# Swaps in an antibody Fv against Yop proteins translocation protein Y

An arginine near the C-terminus of the target, Pseudomonas Yop proteins translocation protein Y, stood out for its salt bridge to the starting antibody Fv. Every structure and binding outcome here came from computation rather than experiment.

Target sequence: MTLKPVEQKLLLLLGWVQLQCAQPAHARTFFEAVLSAEPQQHAARKALVVALLQLELGAQAEQHCEHLLAQGENDPALWACLSRAQQVQGQLERARSTYDHFLGLRDTHA

Starting design: VH: QVQLVQSGAEVKKPGSSVKVSCKASGYTFTDYDISWVRQAPGQGLEYLGIIDIKILVTNYNEKFKGRVTITADKSTSTAYMELSSLRSEDTAVYYCARDAKGEVVGSEAFKVWGQGTMVTVSS VL: DVVMTQSPLSLPVTLGQPASISCRSSQSLLNSKGKNLLYWFQQRPGQSPRRLIYEASNRSSGVPDRFSGSGSGTDFTLKISRVEAEDVGVYYCMQSIGFFGTFGQGTKLEIK

Backbone model:
Amino acid sequence: MTLKPVEQKLLLLLGWVQLQCAQPAHARTFFEAVLSAEPQQHAARKALVVALLQLELGAQAEQHCEHLLAQGENDPALWACLSRAQQVQGQLERARSTYDHFLGLRDTHA
Amino acid sequence: QVQLVQSGAEVKKPGSSVKVSCKASGYTFTDYDISWVRQAPGQGLEYLGIIDIKILVTNYNEKFKGRVTITADKSTSTAYMELSSLRSEDTAVYYCARDAKGEVVGSEAFKVWGQGTMVTVSS
Amino acid sequence: DVVMTQSPLSLPVTLGQPASISCRSSQSLLNSKGKNLLYWFQQRPGQSPRRLIYEASNRSSGVPDRFSGSGSGTDFTLKISRVEAEDVGVYYCMQSIGFFGTFGQGTKLEIK
Repeated sequence: MTLKPVEQKLLLLLGWVQLQCAQPAHARTFFEAVLSAEPQQHAARKALVVALLQLELGAQAEQHCEHLLAQGENDPALWACLSRAQQVQGQLERARSTYDHFLGLRDTHA
Repeated sequence: QVQLVQSGAEVKKPGSSVKVSCKASGYTFTDYDISWVRQAPGQGLEYLGIIDIKILVTNYNEKFKGRVTITADKSTSTAYMELSSLRSEDTAVYYCARDAKGEVVGSEAFKVWGQGTMVTVSS
Repeated sequence: DVVMTQSPLSLPVTLGQPASISCRSSQSLLNSKGKNLLYWFQQRPGQSPRRLIYEASNRSSGVPDRFSGSGSGTDFTLKISRVEAEDVGVYYCMQSIGFFGTFGQGTKLEIK
């Protein structure tokens, strides 16, 4: 299945609206639809991570964070997401180390 | 000028929920965090949680995990805090404050507070 | 959780005399950049909290120079060199190193 750029933007917008309305399960559906058609759509995968974290699905969120990092995504916010994913999984020492890395990157990007 | 304006006082029954709003103005809403703090009458300050507005990631005080939900609406520059299963002990003034994690904007953390929202829980 | 412990909890002071408030954390508040993520707030009766000190020792704009913060790691101090009547209120320390912040219990400063 292929999606035109305008269709991808619409699904992303709808998913973000669902996140703002505290409906992460609905948001997840929109973002997964984009990714099923366009697996390398970084914006959709980043949005999916946020939805998964709100659903407390830490292992899945971590997997997507690691995928983005391995593909060269340089958004410092991914380290905050990874830390939260580790926290949800009870990996508090890892989560702390990852969060400190995020803070270091955020401070250098001003 | 940077402002945080909160919704008005609320009276609630035990077992219900309350949702307090915090409307931001005078700055780029997505560049900062919003933290929520409460204060029961005659008591100290108690931290509830924080939201990163850009990516909508939250961290909650473990004492309130499961009862507190913090959200934000980027289009209206408004953050929300919802506390469920209210008890009389939840009677407090609830504040939002602009937060900034990290050294670059660290001088801005908690510089600006909302005016507070009194929530009274009584039967 | 990072636990913040203030002492004293009640601080009666004579006008014009110095005051000192201690804050101790259960964990180091020093981040990887050498900054202590410790804040001091003043709350006057009926008002929102006001930030006095950020990052342990930096005075906020508009805060009189009689207020100073010091300390590192786990032990921090707020000092008022000469207490004035307008300094009456409750003082809180807060840590920002954790995933969420935590406050000390508060120190009520009164003029005796």

That arginine, Arg106, lay on a largely helical surface and paired with VH Asp33. Binder residues carry a VH or VL prefix, target residues carry none, and numbering is sequential along each chain. Each trial began from the parent, the best design so far.

## Trial 1: VL I97L

VL Ile97, in CDR-L3, made a backbone hydrogen bond with Arg96. The model said that I97L weakened the interface, and the parent stayed. The variant could not be placed reliably, so its contacts offered no explanation.

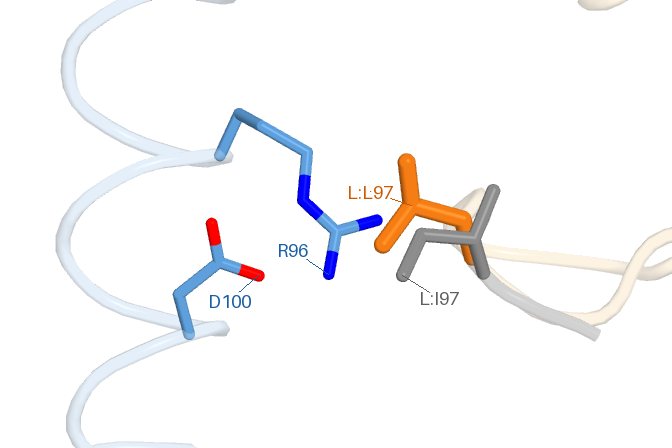
VL I97L beside Arg96 and Asp100, with the old side chain gray, the new one orange and target residues blue. Each close-up shows one of several predicted models, with close polar atoms joined by dashes; only those that persist from model to model count as bonds in the text.

## Trial 2: VL G98Y/F99L

In the same loop, VL Gly98 grazed Arg96, while VL Phe99 lay against Gln87, Ala95, Arg96 and Tyr99. Predicted affinity for the G98Y/F99L variant went down, and both swaps were dropped. No dependable pose emerged. Crowding by tyrosine or loss of the phenyl ring could each have been responsible.

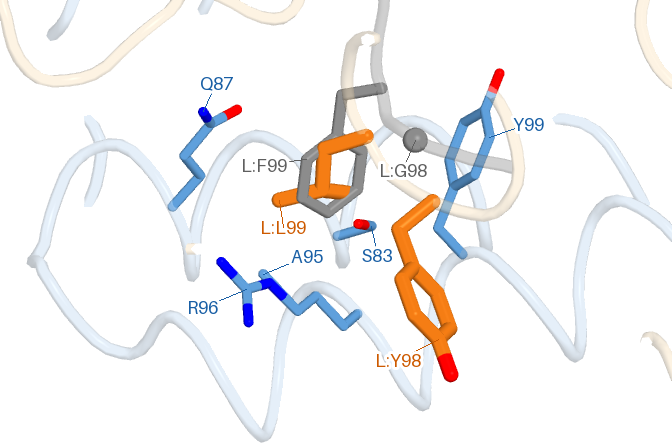
VL G98Y/F99L with Gln87, Ala95, Arg96 and Tyr99.

## Trial 3: VH T58L

VH Thr58, in CDR-H2, only brushed Arg84. What T58L produced was tighter predicted binding, and the variant became the parent. Leucine rested against Gln54 and made a backbone hydrogen bond with Arg84. Its longer, nonpolar side chain probably reached surface that threonine could not.

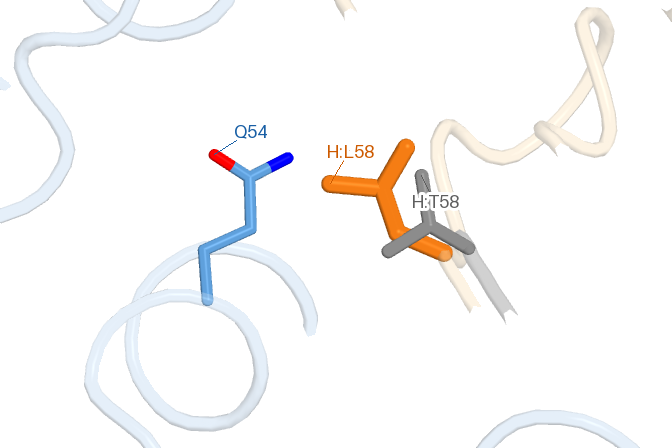
VH T58L next to Gln54.

## Trial 4: VH V57L/N59Q

Also in CDR-H2, VH Val57 lightly touched Cys81 and Arg84, and VH Asn59 hydrogen-bonded to Gln87. The predicted effect of V57L/N59Q was much stronger binding, and both swaps were carried forward.

VH Leu57 nestled against Ala80, Cys81 and Arg84, while VH Gln59 kept the bond to Gln87. The pose moved, bringing VH Leu56 onto Gln20 and breaking the backbone hydrogen bond between VH Glu103 and Asp107. Each swap added a carbon, plausibly improving the fit against this helix, but neither was tested alone.

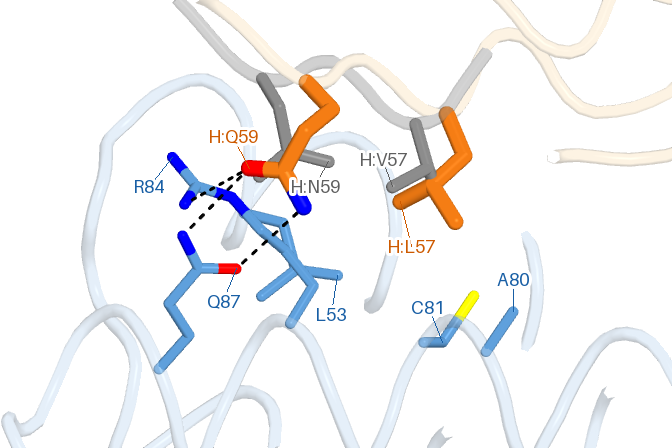
VH V57L/N59Q with Ala80, Cys81, Arg84 and Gln87.

## Trial 5: VH L57Y/G102Q

VH Leu57 sat against Ala80, Cys81 and Arg84, and VH Gly102, in CDR-H3, skimmed Arg106. With L57Y/G102Q in place, predicted binding fell sharply, and the pair was discarded. The pose was uncertain. Tyrosine may have been too bulky, or the loop may have needed glycine's flexibility.

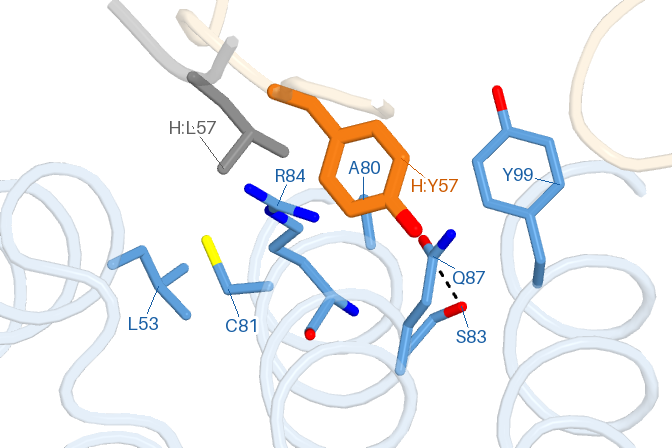
VH L57Y among Ala80, Cys81, Arg84 and their neighbours.

## Trial 6: VH K101Q

VH Lys101, in CDR-H3, had only marginal contact with Arg106. After K101Q, the binder was predicted to bind more loosely, so lysine stayed. Glutamine formed a backbone hydrogen bond with Arg106, a gain that did not explain the decline.

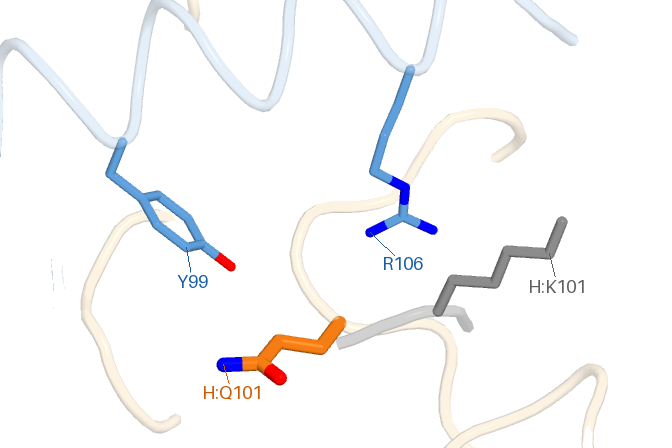
VH K101Q near Tyr99 and Arg106, with the old binder laid onto the new pose.

## Trial 7: VL F99V

The ring of VL Phe99 touched Gln87, Ala95, Arg96 and Tyr99. According to the model, F99V greatly weakened the interface, and it was rejected. Valine reached only Tyr99. The shifted pose added backbone hydrogen bonds from VH Leu58 to Arg84 and VL Ser28 to Arg96, but these apparently could not replace the ring's broad nonpolar surface.

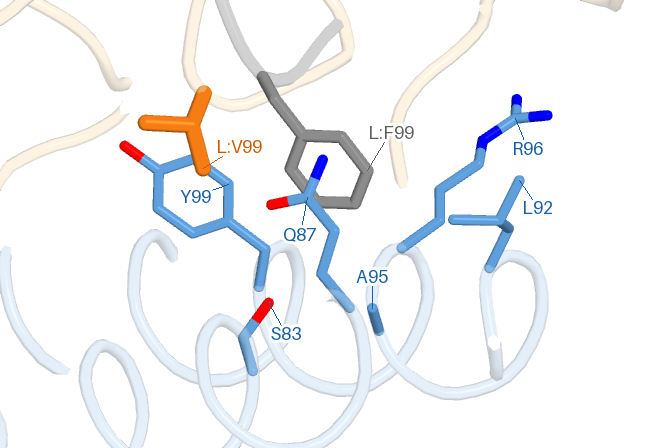
VL F99V with Gln87, Ala95, Arg96 and Tyr99.

## Trial 8: VH E103L

VH Glu103, in CDR-H3, just reached Arg106 in this parent. Predicted affinity for the E103L variant dropped, and glutamate was kept. Leucine met Pro76, while VH Gln59 lost its hydrogen bond to Gln87. Removing a negative charge near Arg106 may also have mattered.

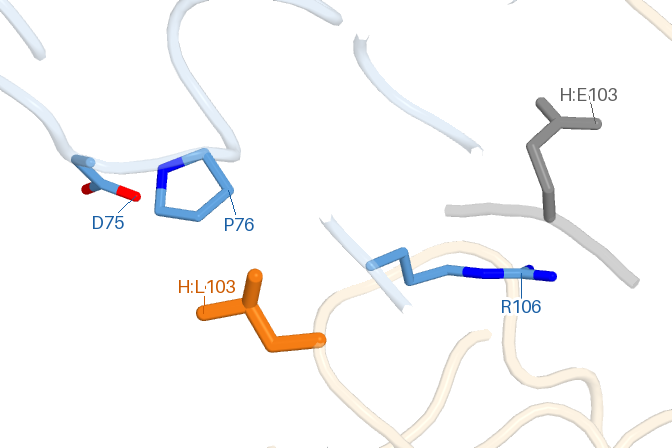
VH E103L near Asp75, Pro76 and Arg106, with the old binder laid onto the new pose.

## Trial 9: VH L56F

VH Leu56, in CDR-H2, leaned on Trp16, Leu19 and Gln20 and made a backbone hydrogen bond with Gln54. L56F produced essentially unaltered predicted binding, so the parent stood. Phenylalanine kept these contacts except Trp16, and VL Ile97 gained a backbone hydrogen bond with Arg96. Extra hydrophobic bulk seemed to offer little.

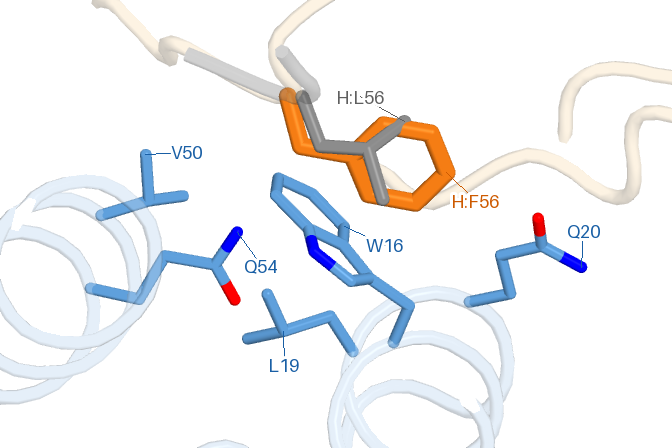
VH L56F beside Trp16, Leu19, Gln20 and Gln54.

## Trial 10: VH L56S

The same VH Leu56, lying against Trp16, Leu19 and Gln20, was swapped for small, polar serine. The computed effect was stronger binding, and the variant became the parent.

Serine retained only the backbone bond with Gln54, and the binder settled differently. VH Leu58 gained a backbone hydrogen bond with Arg84, VH Gln59 packed against that arginine, and VH Lys101 met Leu103. Meanwhile VL Phe99 left Gln87, Ala95 and Arg96. Since leucine and phenylalanine had fared alike, the small side chain perhaps helped by allowing a better overall pose.

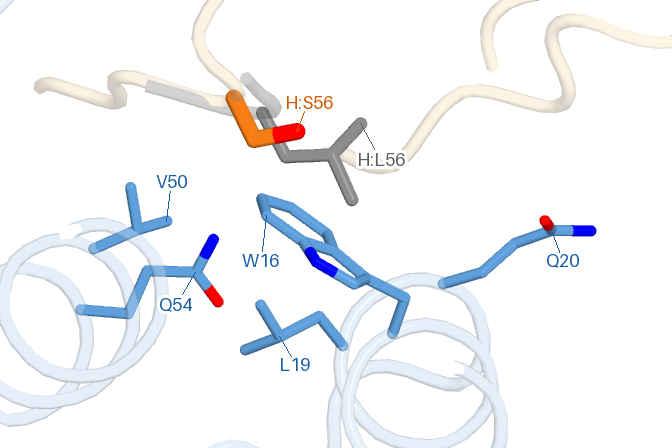
VH L56S beside Trp16, Leu19, Gln20 and Gln54.

## Trial 11: VH V104Y

VH Val104, in CDR-H3, rested on Asp107 and Ala110 at the target's C-terminus. With V104Y in place, modelled binding fell steeply, and valine stayed. No trustworthy pose was found, though the large ring may simply have lacked room.

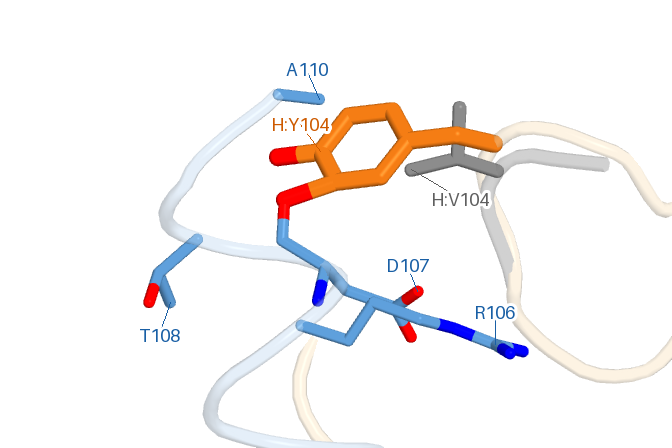
VH V104Y with Arg106, Asp107, Thr108 and Ala110.

## Trial 12: VH V104T

This swap kept the shape of VH Val104, against Asp107 and Ala110, but exchanged a methyl for a hydroxyl. After V104T, the binder was predicted to bind far more loosely, and the swap was dropped. Again the pose was unresolved. Together with tyrosine, threonine suggested that this position needed to be both compact and nonpolar.

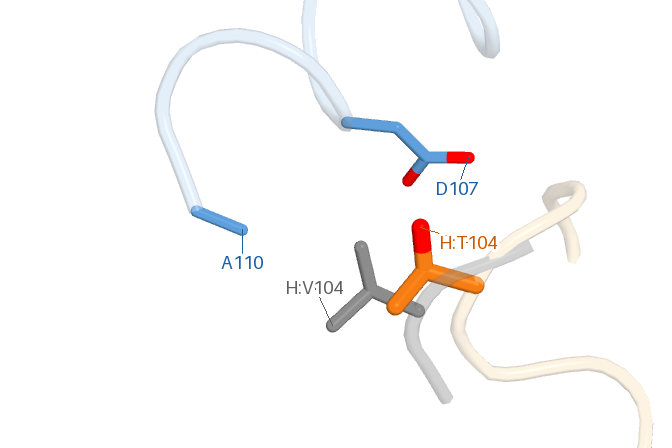
VH V104T near Asp107 and Ala110, with the variant laid onto the parent's pose.

## Trial 13: VL I97Q

VL Ile97 now packed against Arg96. The model said that I97Q left the interface about as strong, and the parent was retained. Glutamine kept the packing and added a hydrogen bond to Arg96, but VL Ser32 lost its bond to Asp100. Gain and loss may have cancelled.

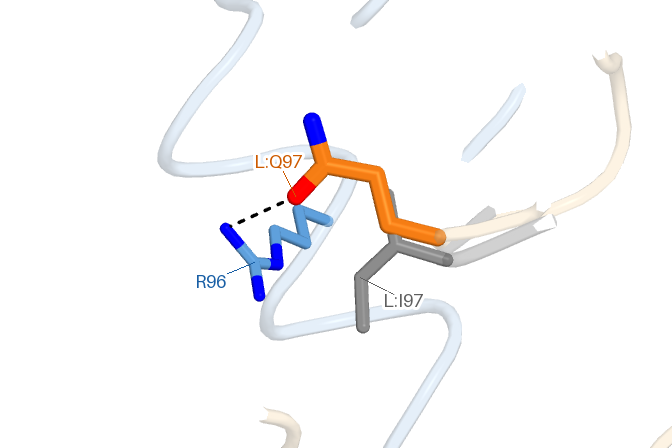
VL I97Q next to Arg96.

## Trial 14: VH E103H

In this parent, VH Glu103 made a backbone hydrogen bond with Asp107. Predicted affinity for the E103H variant went far down, and it was set aside.

Histidine instead packed against Asp107, and the pose moved. VL Phe99 regained Gln87 and Ala95, but VH Lys101 left Leu103, and the backbone bonds from VH Leu58 to Arg84 and VL Ser28 to Arg96 disappeared. As with leucine, losing the negative charge may have disturbed the wider interface.

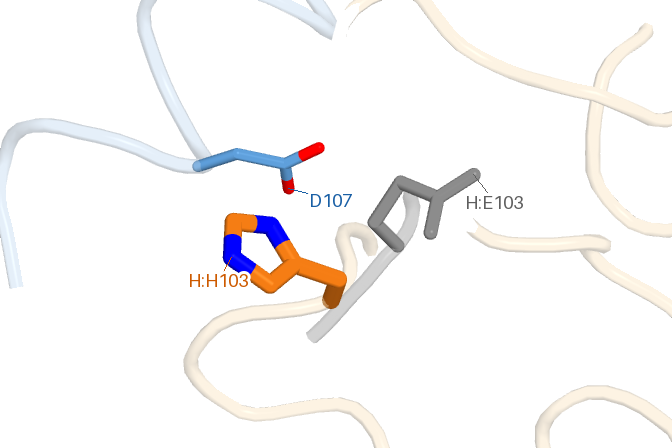
VH E103H next to Asp107.

## Trial 15: VH V105L

VH Val105, in CDR-H3, scarcely contacted Arg106. What V105L produced was much weaker predicted binding, and the parent stayed. Leucine made no consistent target contact, and VL Leu30 lost its backbone hydrogen bond with Arg96. The contacts hardly explained so large a drop, although valine may have supported the loop's shape.

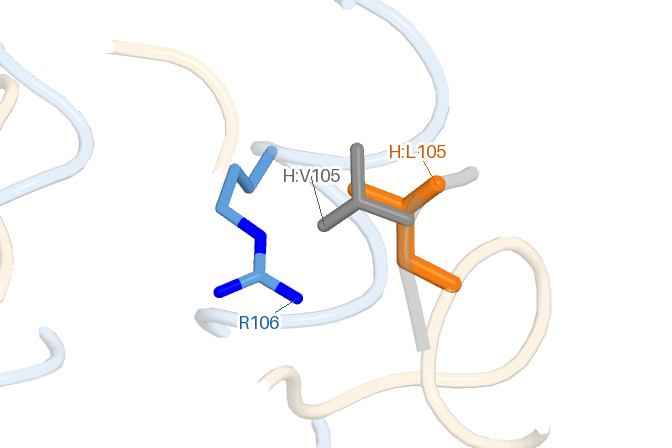
VH V105L near Arg106.

## The final design

The best design came from trial 10 and carried VH L56S/V57L/T58L/N59Q. It was predicted to bind far better than the start, with a confidently modelled interface.

Final design: VH: QVQLVQSGAEVKKPGSSVKVSCKASGYTFTDYDISWVRQAPGQGLEYLGIIDIKISLLQYNEKFKGRVTITADKSTSTAYMELSSLRSEDTAVYYCARDAKGEVVGSEAFKVWGQGTMVTVSS VL: DVVMTQSPLSLPVTLGQPASISCRSSQSLLNSKGKNLLYWFQQRPGQSPRRLIYEASNRSSGVPDRFSGSGSGTDFTLKISRVEAEDVGVYYCMQSIGFFGTFGQGTKLEIK

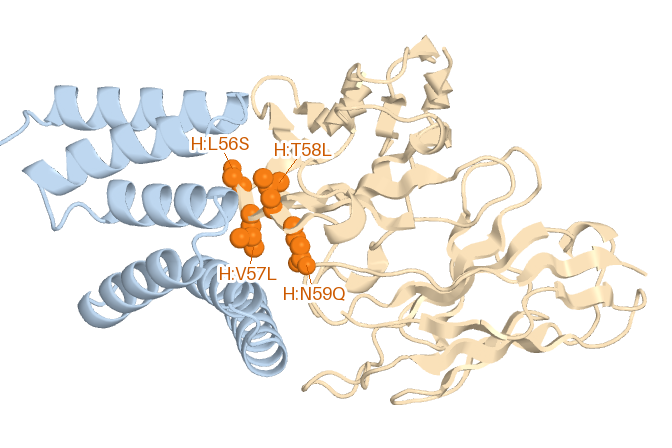
The whole final complex, with the target pale blue, the binder pale orange and side chains that differ from the start as orange spheres.

## What this target wanted from a binder

In CDR-H2, the predictions favored small VH Ser56 beside Gln54 and nonpolar VH Leu58 at Gln54 and Arg84. They also favored, as a pair, VH Leu57 against Ala80 and Arg84 and an amide at VH Gln59 for Gln87.

In CDR-H3, they favored long VH Lys101 across Tyr99 and Leu103, acidic VH Glu103, and compact, nonpolar VH Val104 and VH Val105. On the light chain, aromatic VL Phe99 suited Tyr99, VL position 97 accepted isoleucine or glutamine against Arg96, and CDR-L1 supplied hydrogen bonds to Arg96 and Asp100.

The predictions argued against shrinking VL Phe99, putting leucine at VL position 97, combining VH L57Y/G102Q, and each single CDR-H3 swap tried, even where the old residue had hardly touched the target.